Designing a minibinder against a Methylobacterium immunity protein

The target is a contact-dependent growth inhibition system immunity protein from Methylobacterium.

Target sequence: MNADWREFCGWFHQDADILGDSWDKIVAFVVSYRSRENALKIRDFLDDLLAKDLSDQELMDIWLESPADVYLRDKEAYRNFYTMIRDTADRHVQGLLPRSPLPKDV

Starting binder sequence: MKYYLRDEEKMAEYAEKFAKVFEKYGFVYDEKEVVLVKKTPKITYEVMFLSDGKLARGSPSGDMIFAHNYPKPGEEITEEDVERFIKEVLKL

Computed backbone of the complex, before any changes:
């Protein structure tokens, strides 16, 4: 497994909803917290992954093999989920994603 | 780790075994979706057993499934684990 991708997935632990109350908010927090160089690696990983014409099950299995403890409800949702992460990472690479503070640090 | 939300036979076996514990807290077992559901004016609680017996909760929006260590890794789930999950994780 790609090391940058594994580290990204590790943010999605059982208490990840302290970072946001929806997938897009948690993803935006994690991406903005990390460097733009990290975001470039995540974007490039997902661009390559999404280009492989993988099935919904294969896309779900990639997440299930990761350190994540938070899941989408259905396997059909993973393609759009990876696309959303990729687009969020791309915005960060372009300097268009505002940084969010950790709630507990406030 | 590997986990399949759609091994419904195993998920249903766990849910049926422990449904009465959840019912004390106002949950109703939805056999079709294989989830325990409690509706309140503020929020809908969704709970399911994963195919390996771990308890998981749905987010209020319903699109995030959070797996929890209930039971602890390597242990078999008990009614006490279910009670603690309801009180400590769901805060009910």
């Amino acid at each position: 497994m790609n090391a940058d991708w594994r580290e990204f997935c590790g943010w999605f632990h059982q208490d990840a909803d302290i970072l946001g109350d929806s997938w897009d908010k948690i993803v935006a927090f994690v991406v903005s917290y990390r460097s733009r160089e990290n975001a470039l690696k995540i974007r490039d990983f997902l661009d390559d992954l999404l280009a492989k014409d993988l099935s919904d099950q294969e896309l779900m299995d990639i997440w299930l093999e990761s350190p994540a403890d938070v899941y989408l409800r259905d396997k059909e949702a993973y393609r759009n989920f990876y696309t959303m992460i990729r687009d969020t990472a791309d915005r960060h690479v372009q300097g268009l994603l505002p940084r969010s503070p950790l709630p507990k640090d406030v | 780790m590997k986990y399949y939300l759609r091994d419904e036979e195993k998920m249903a076996e766990y849910a049926e075994k422990f449904a009465k514990v959840f019912e004390k807290y106002g949950f109703v077992y939805d056999e079709k979706e294989v989830v325990l559901v409690k509706k309140t004016p503020k929020i809908t609680y969704e709970v399911m057993f994963l195919s390996d017996g771990k308890l998981a909760r749905g987010s209020p929006s319903g699109d995030m499934i959070f797996a929890h260590n209930y039971p602890k890794p390597g242990e078999e789930i008990t009614e006490e684990d279910v009670e603690r999950f309801i009180k400590e994780v769901l805060k009910l």

Every structure and every effect on binding here is computed from a model of the interface, not measured.

1. Problem: The first candidate swaps binder methionine 64 to arginine and alanine 67 to leucine. Loop residue Met64 rests against target Ser22, Trp23 and Val70, while Ala67, in strand 5, bonds backbone to backbone with target Asp69. How does it fare? Solution: Predicted affinity is far lower, and no reliable pose emerges. A charge may suit the largely nonpolar patch poorly, though either swap could be responsible.

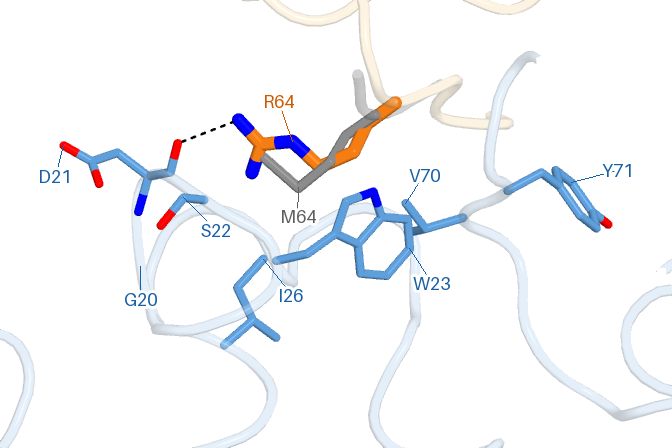
Methionine 64 to arginine near target Ser22, Trp23 and Val70, with the old side chain gray, the new one orange and target residues blue. In every panel, a dashed line is a polar contact in that particular model; the text counts only contacts that most of the models share.

2. Problem: Binder loop residues Tyr3 and His68 lie against target Leu64 and graze target Gln14, respectively. What follows from tyrosine 3 to phenylalanine with histidine 68 to methionine? Solution: The candidate ranks worse than the starting design. Met68 settles against Gln14, while Phe3 only brushes target Met60. This exchange of contacts does not clearly explain the decline.

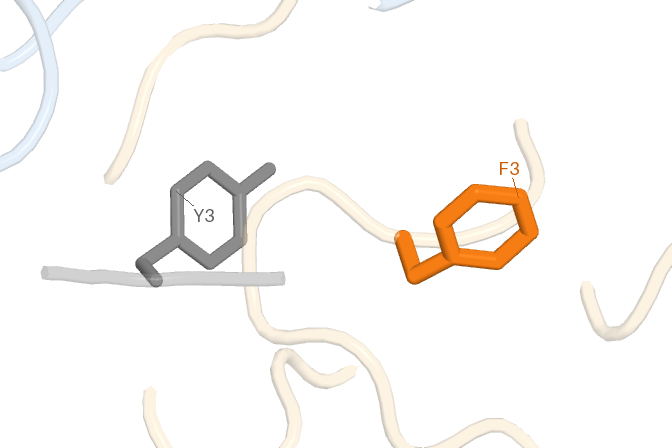
Tyrosine 3 to phenylalanine, with the old binder laid onto the new pose and no target residue close enough to draw.

3. Problem: Binder Arg57, in strand 4, forms a salt bridge with target Asp17, and Ala67 pairs with the backbone of target Asp69. What do arginine 57 to threonine and alanine 67 to valine do? Solution: They give a far poorer predicted binder with no dependable placement. Short, neutral threonine cannot form that salt bridge, a plausible cost, although valine may contribute.

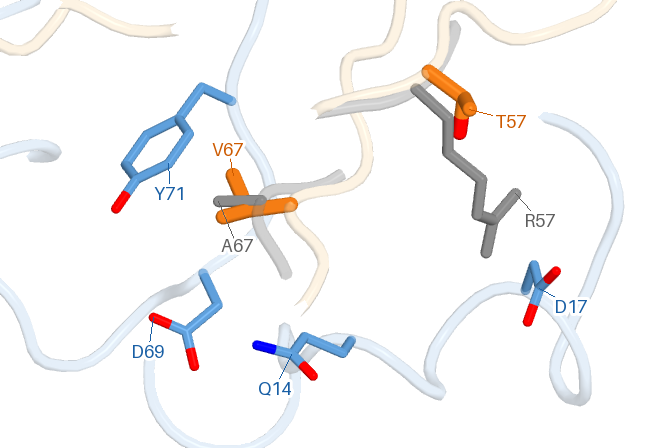
Arginine 57 to threonine and alanine 67 to valine, with target Gln14, Asp17, Asp69 and Tyr71.

4. Problem: The swaps are leucine 5 to asparagine and methionine 64 to glutamine, both in binder loops. Leu5 leans on target Arg73, and Met64 on target Ser22, Trp23 and Val70. Where does this candidate rank? Solution: It ranks far worse, and its position on the target is uncertain. Both swaps replace greasy side chains with amides, which probably resist being shielded from water.

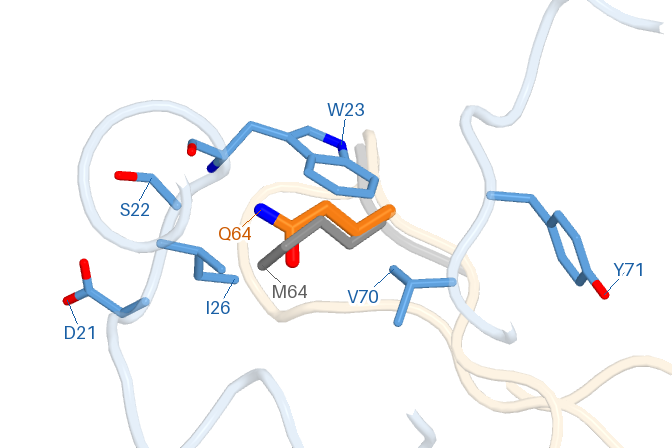
Methionine 64 to glutamine beside target Ser22, Trp23, Ile26 and Val70.

5. Problem: Binder Lys2, in a loop, grazes target Leu64. Ile65, in strand 5, pairs with the backbone of target Tyr71 and lies against Tyr71 and Arg73. What about lysine 2 to asparagine and isoleucine 65 to tryptophan? Solution: Predicted affinity is lower. Both new residues keep the old contacts, while binder Arg6 reaches target Met60 and binder Met64 leaves target Val70. The bulky indole may nudge its neighbours, but the cause is unclear.

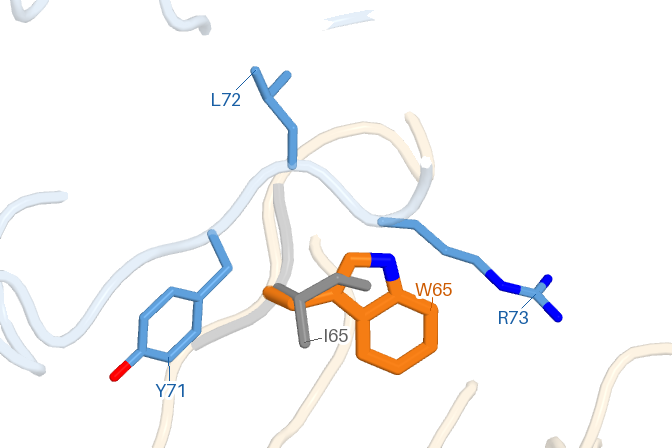
Isoleucine 65 to tryptophan, with target Tyr71, Leu72 and Arg73.

6. Problem: Binder Tyr3 touches target Leu64, whereas loop residue Ile77 has no lasting target contact. How do tyrosine 3 to glutamate and isoleucine 77 to proline compare with the running best? Solution: The candidate ranks about the same, and the starting design stays. Neither new residue holds on to the target, but binder Tyr4 now meets target Met60. The ring at position 3 seems dispensable, perhaps because its neighbour compensates.

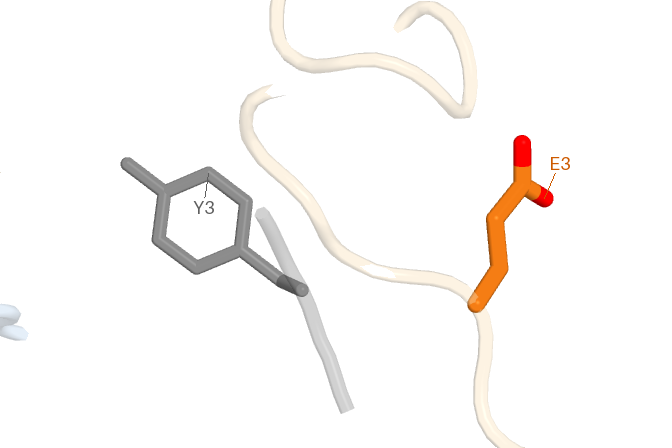
Tyrosine 3 to glutamate, with the old binder laid onto the new pose and no target residue near enough to show.

7. Problem: The backbone of binder loop residue Asp63 hydrogen-bonds to target Trp23, and Ile65 pairs with target Tyr71 while touching Arg73. What comes of aspartate 63 to tyrosine with isoleucine 65 to methionine? Solution: This is a far poorer predicted binder, lacking a trustworthy pose. Aspartate may help shape the loop, and branched isoleucine favours a strand, so either swap could unsettle the backbone bonds.

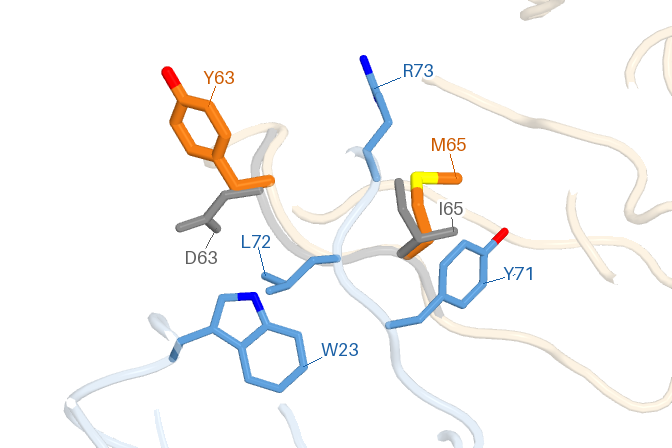
Aspartate 63 to tyrosine and isoleucine 65 to methionine, with target Trp23, Tyr71 and Arg73.

8. Problem: This candidate carries tyrosine 3 to asparagine and alanine 67 to proline. The old binder residues contact target Leu64 and the backbone of target Asp69, respectively. What is expected? Solution: Predicted affinity is far lower, and the complex cannot be placed reliably. Proline is the likelier cause, since it lacks the amide hydrogen used in strand pairing and position 3 has already tolerated glutamate.

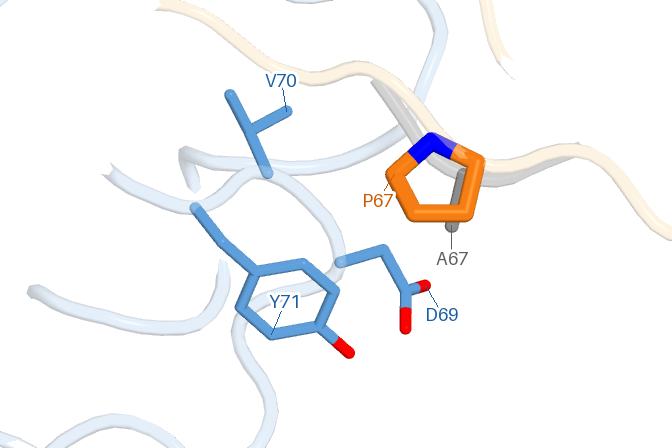
Alanine 67 to proline beside target Asp69, Val70 and Tyr71.

9. Problem: Binder Tyr3 sits against target Leu64, and Arg57 bridges to target Asp17. What happens with tyrosine 3 to arginine and arginine 57 to tyrosine? Solution: The pair ranks far worse, with no convincing pose. Tyrosine cannot supply a positive charge opposite Asp17, which may explain the result, though Arg3 is not tested separately.

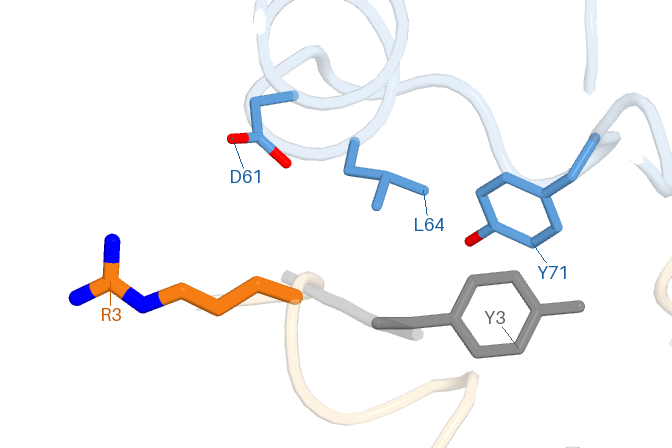
Tyrosine 3 to arginine, with target Asp61, Leu64 and Tyr71.

10. Problem: At the binder's tip, Met1 skims target residues including Leu64, Asp69 and Tyr71, while Arg57 pairs its charge with target Asp17. How do methionine 1 to phenylalanine and arginine 57 to glutamine fare? Solution: The candidate is a far poorer predicted binder whose placement is unresolved. Glutamine can hydrogen-bond but is neutral. Threonine, tyrosine and glutamine together suggest that position 57 needs its charge, although each comes with another swap.

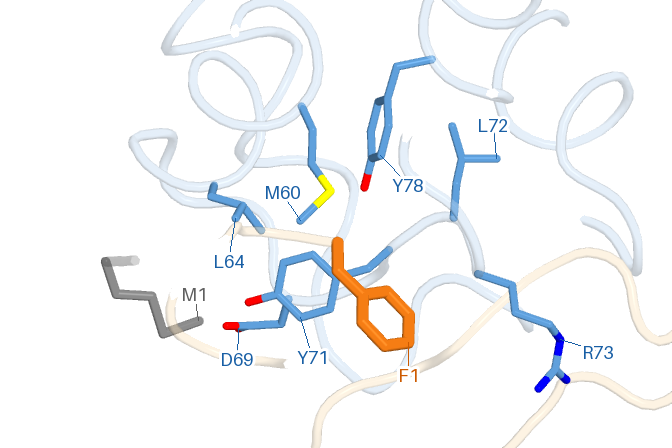
Methionine 1 to phenylalanine, with the variant laid onto the earlier design's pose near target Leu64, Asp69 and Tyr71.

11. Problem: Binder Tyr3 contacts target Leu64, and Arg6, in the same loop, has no steady partner on the target. What results from tyrosine 3 to phenylalanine with arginine 6 to glutamate? Solution: Predicted affinity is higher, and both swaps enter the running best. Glu6 lies against target Met60 and forms a salt bridge with target Lys75, while Phe3 makes no lasting contact. The charge reversal probably helps, since arginine would repel that lysine, but it is not isolated.

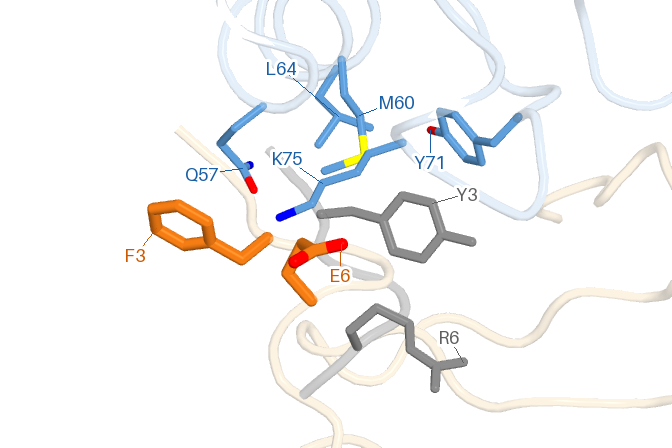
Arginine 6 to glutamate and tyrosine 3 to phenylalanine, with target Met60, Leu64 and Lys75.

12. Problem: Binder Asp63 and Ala67 use their backbones to bond with target Trp23 and Asp69, respectively. What is the effect of aspartate 63 to methionine and alanine 67 to lysine? Solution: The candidate ranks far worse than the new running best, and no credible pose appears. Lysine near an aspartate looks attractive on paper, but its length, or a reshaped loop at 63, may disrupt the fit.

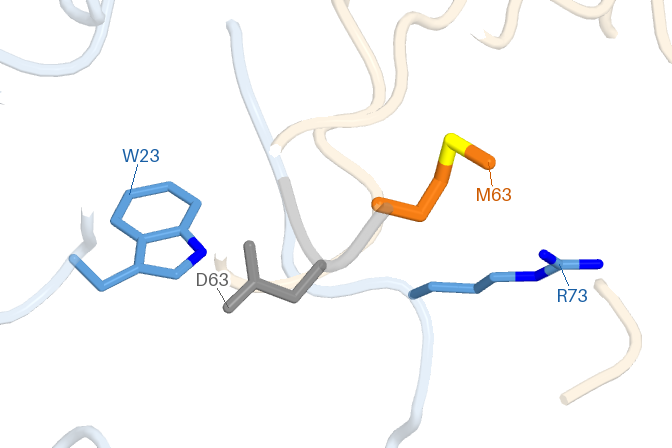
Aspartate 63 to methionine near target Trp23 and Arg73.

13. Problem: Neither binder Lys54, in strand 4, nor Glu79, in helix 2, steadily touches the target. What do lysine 54 to arginine and glutamate 79 to aspartate do? Solution: They make a better predicted binder, and both are carried forward. Arg54 forms a salt bridge with target Asp69 and a hydrogen bond to target Tyr71, while Asp79 stays out of contact. Binder Met1 gains target Leu64, and binder Ile65 loses target Arg73. Arginine's longer reach and broad charged head probably account for the gain.

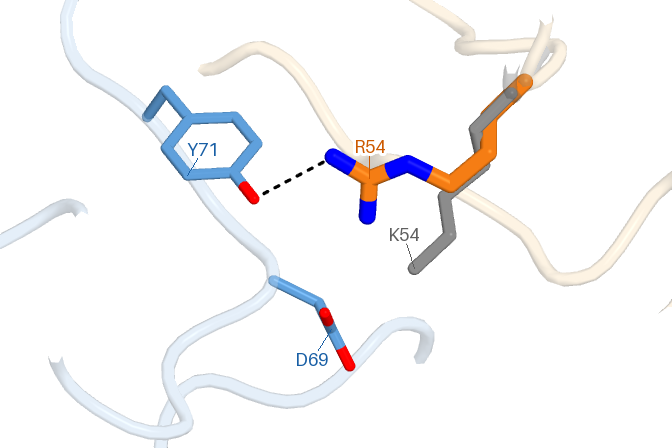
Lysine 54 to arginine, with target Asp69 and Tyr71.

14. Problem: The swaps are threonine 44 to glutamate in binder strand 3 and glycine 58 to alanine in strand 4. Neither old residue has a persistent target contact. How does the candidate compare? Solution: It ranks better and becomes the running best with both swaps. Glu44 finds no partner, and Ala58 just brushes target Arg73. Binder Met64 adds target Ile26, Ile65 regains target Arg73, and Met1 leaves target Leu64. Alanine may stiffen the strand and steady the nearby loop, though the contacts cannot apportion credit.

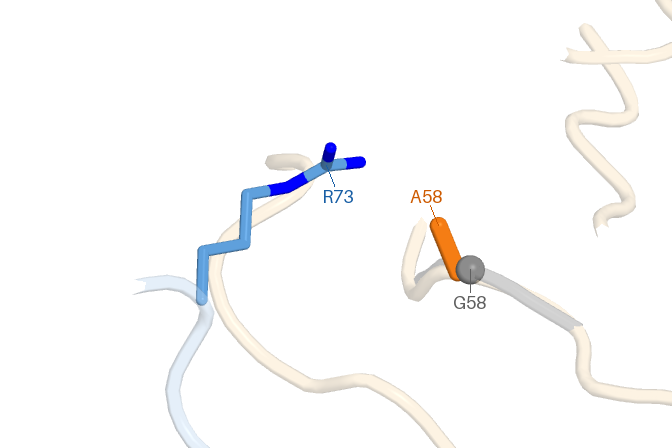
Glycine 58 to alanine beside target Arg73.

15. Problem: Binder Asp63 holds target Trp23, and Ala67 holds target Asp69, each through its backbone. What follows from aspartate 63 to asparagine and alanine 67 to leucine? Solution: Predicted affinity is far lower. Both bonds survive, Leu67 touches target Tyr71, and binder Tyr4 gains hydrogen bonds to target Tyr78 and the Leu72 backbone. However, Arg54 loses its salt bridge to Asp69, and binder Phe3 leaves target Met60 and Leu64, which it touches in the running best. Leucine may crowd this area, though asparagine could also matter.

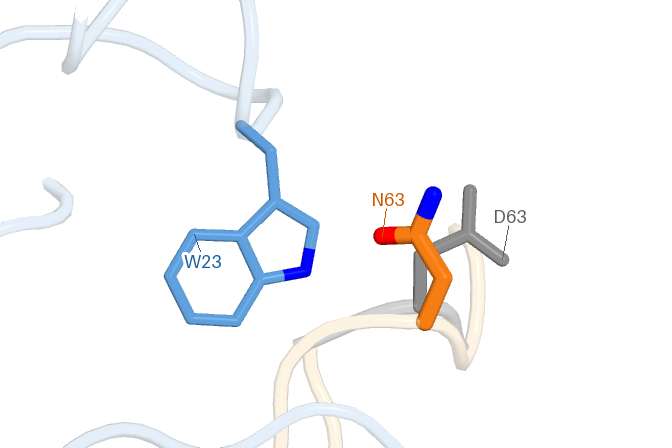
Aspartate 63 to asparagine, with target Trp23.

16. Problem: Binder Asp63 bonds to target Trp23, and Met64 now nestles among target Asp21, Ser22, Trp23 and Ile26. What about aspartate 63 to asparagine with methionine 64 to phenylalanine? Solution: The result is a far poorer predicted binder. Asn63 bonds to the backbone of target Arg73 instead, and Phe64 keeps Trp23 but trades the rest for target Leu72. The loop appears to shift, perhaps because a rigid ring cannot follow methionine's path or because Asp63's charge is gone.

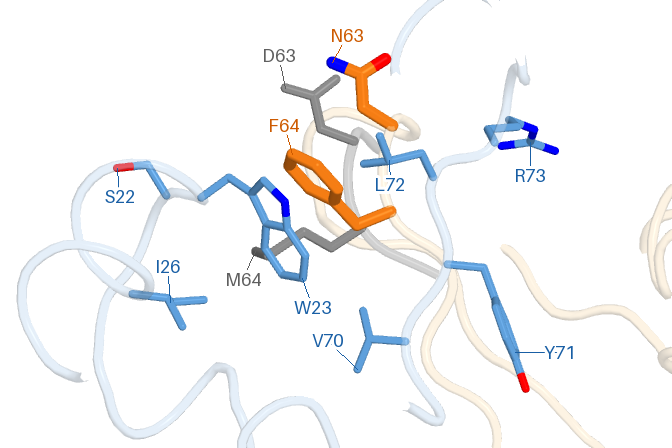
Methionine 64 to phenylalanine and aspartate 63 to asparagine, with target Ser22, Trp23, Ile26, Leu72 and Arg73.

17. Problem: Binder Ala58 grazes target Arg73, and Phe66, in strand 5, covers target Gln14, Ala16, Asp17 and Val70. Where do alanine 58 to glycine and phenylalanine 66 to methionine lead? Solution: The candidate ranks far worse. Gly58 still brushes Arg73, while Met66 loses Gln14 and keeps the others. A slim chain probably fills this site less well than a ring, and undoing the earlier alanine swap may add to the cost.

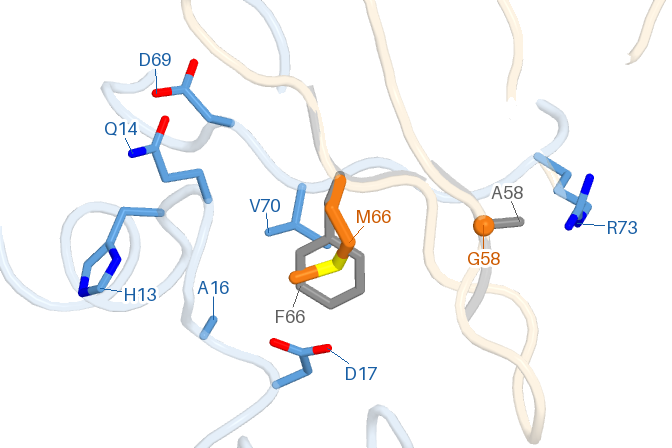
Phenylalanine 66 to methionine and alanine 58 to glycine, with target Gln14, Ala16, Asp17, Val70 and Arg73.

18. Problem: The backbone of binder loop residue Gly62 hydrogen-bonds to target Arg73, and Phe66 spans target Gln14, Ala16, Asp17 and Val70. What do glycine 62 to aspartate and phenylalanine 66 to asparagine bring? Solution: Predicted affinity is far lower. Asp62 loses hold of the target, and binder Met64 slips off target Asp21 and Ser22. Asn66 bonds to the Gln14 backbone but otherwise keeps only Val70. The loop may need glycine's flexibility, and a small amide probably cannot replace the ring's surface.

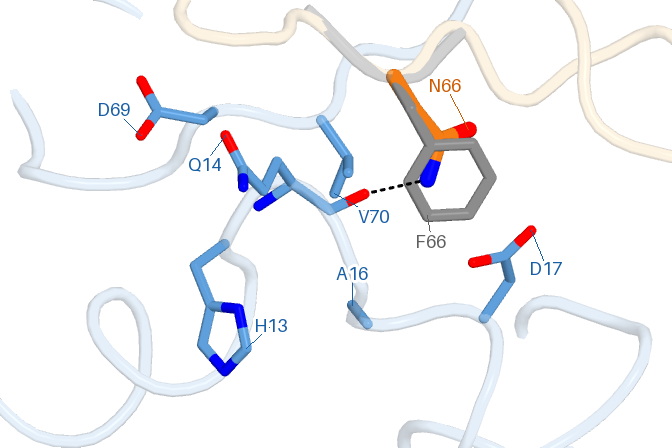
Phenylalanine 66 to asparagine, with target Gln14, Ala16, Asp17 and Val70.

The best design overall is candidate 14, which ranks far better than the start and has a confidently predicted interface. It carries Phe3, Glu6, Glu44, Arg54, Ala58 and Asp79.

Final binder sequence: MKFYLEDEEKMAEYAEKFAKVFEKYGFVYDEKEVVLVKKTPKIEYEVMFLSDGRLARASPSGDMIFAHNYPKPGEEITDEDVERFIKEVLKL

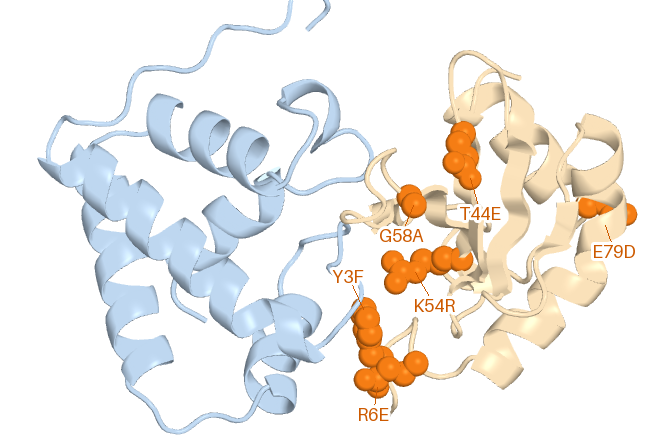
The whole final complex, with the target pale blue, the binder pale orange and side chains that differ from the start as orange spheres.

The predictions favor a binder that pairs its strand 5 with the target's backbone, Ile65 to Tyr71 and Ala67 to Asp69. They favor an aromatic ring at binder position 66, a flexible nonpolar methionine at 64 against target Trp23 and Ile26, and Gly62 and Asp63 in the loop that bonds to target Arg73 and Trp23.

Around this core, they favor complementary charges: binder Arg57 for target Asp17, Arg54 for target Asp69, and Glu46 for target Arg73. Glu6 arrives with an improvement, though its bridge to target Lys75 is not among the final contacts. Binder Phe3 ends up against target Met60, Leu64 and Tyr71, but that position appears more forgiving.

Since all swaps come in pairs, individual effects remain inferences. With that caution, the predictions argue against removing the charge at binder position 57, enlarging Ala67, putting a polar group or rigid ring at 64, losing the ring at 66, or replacing Gly62, Asp63 or Ile65.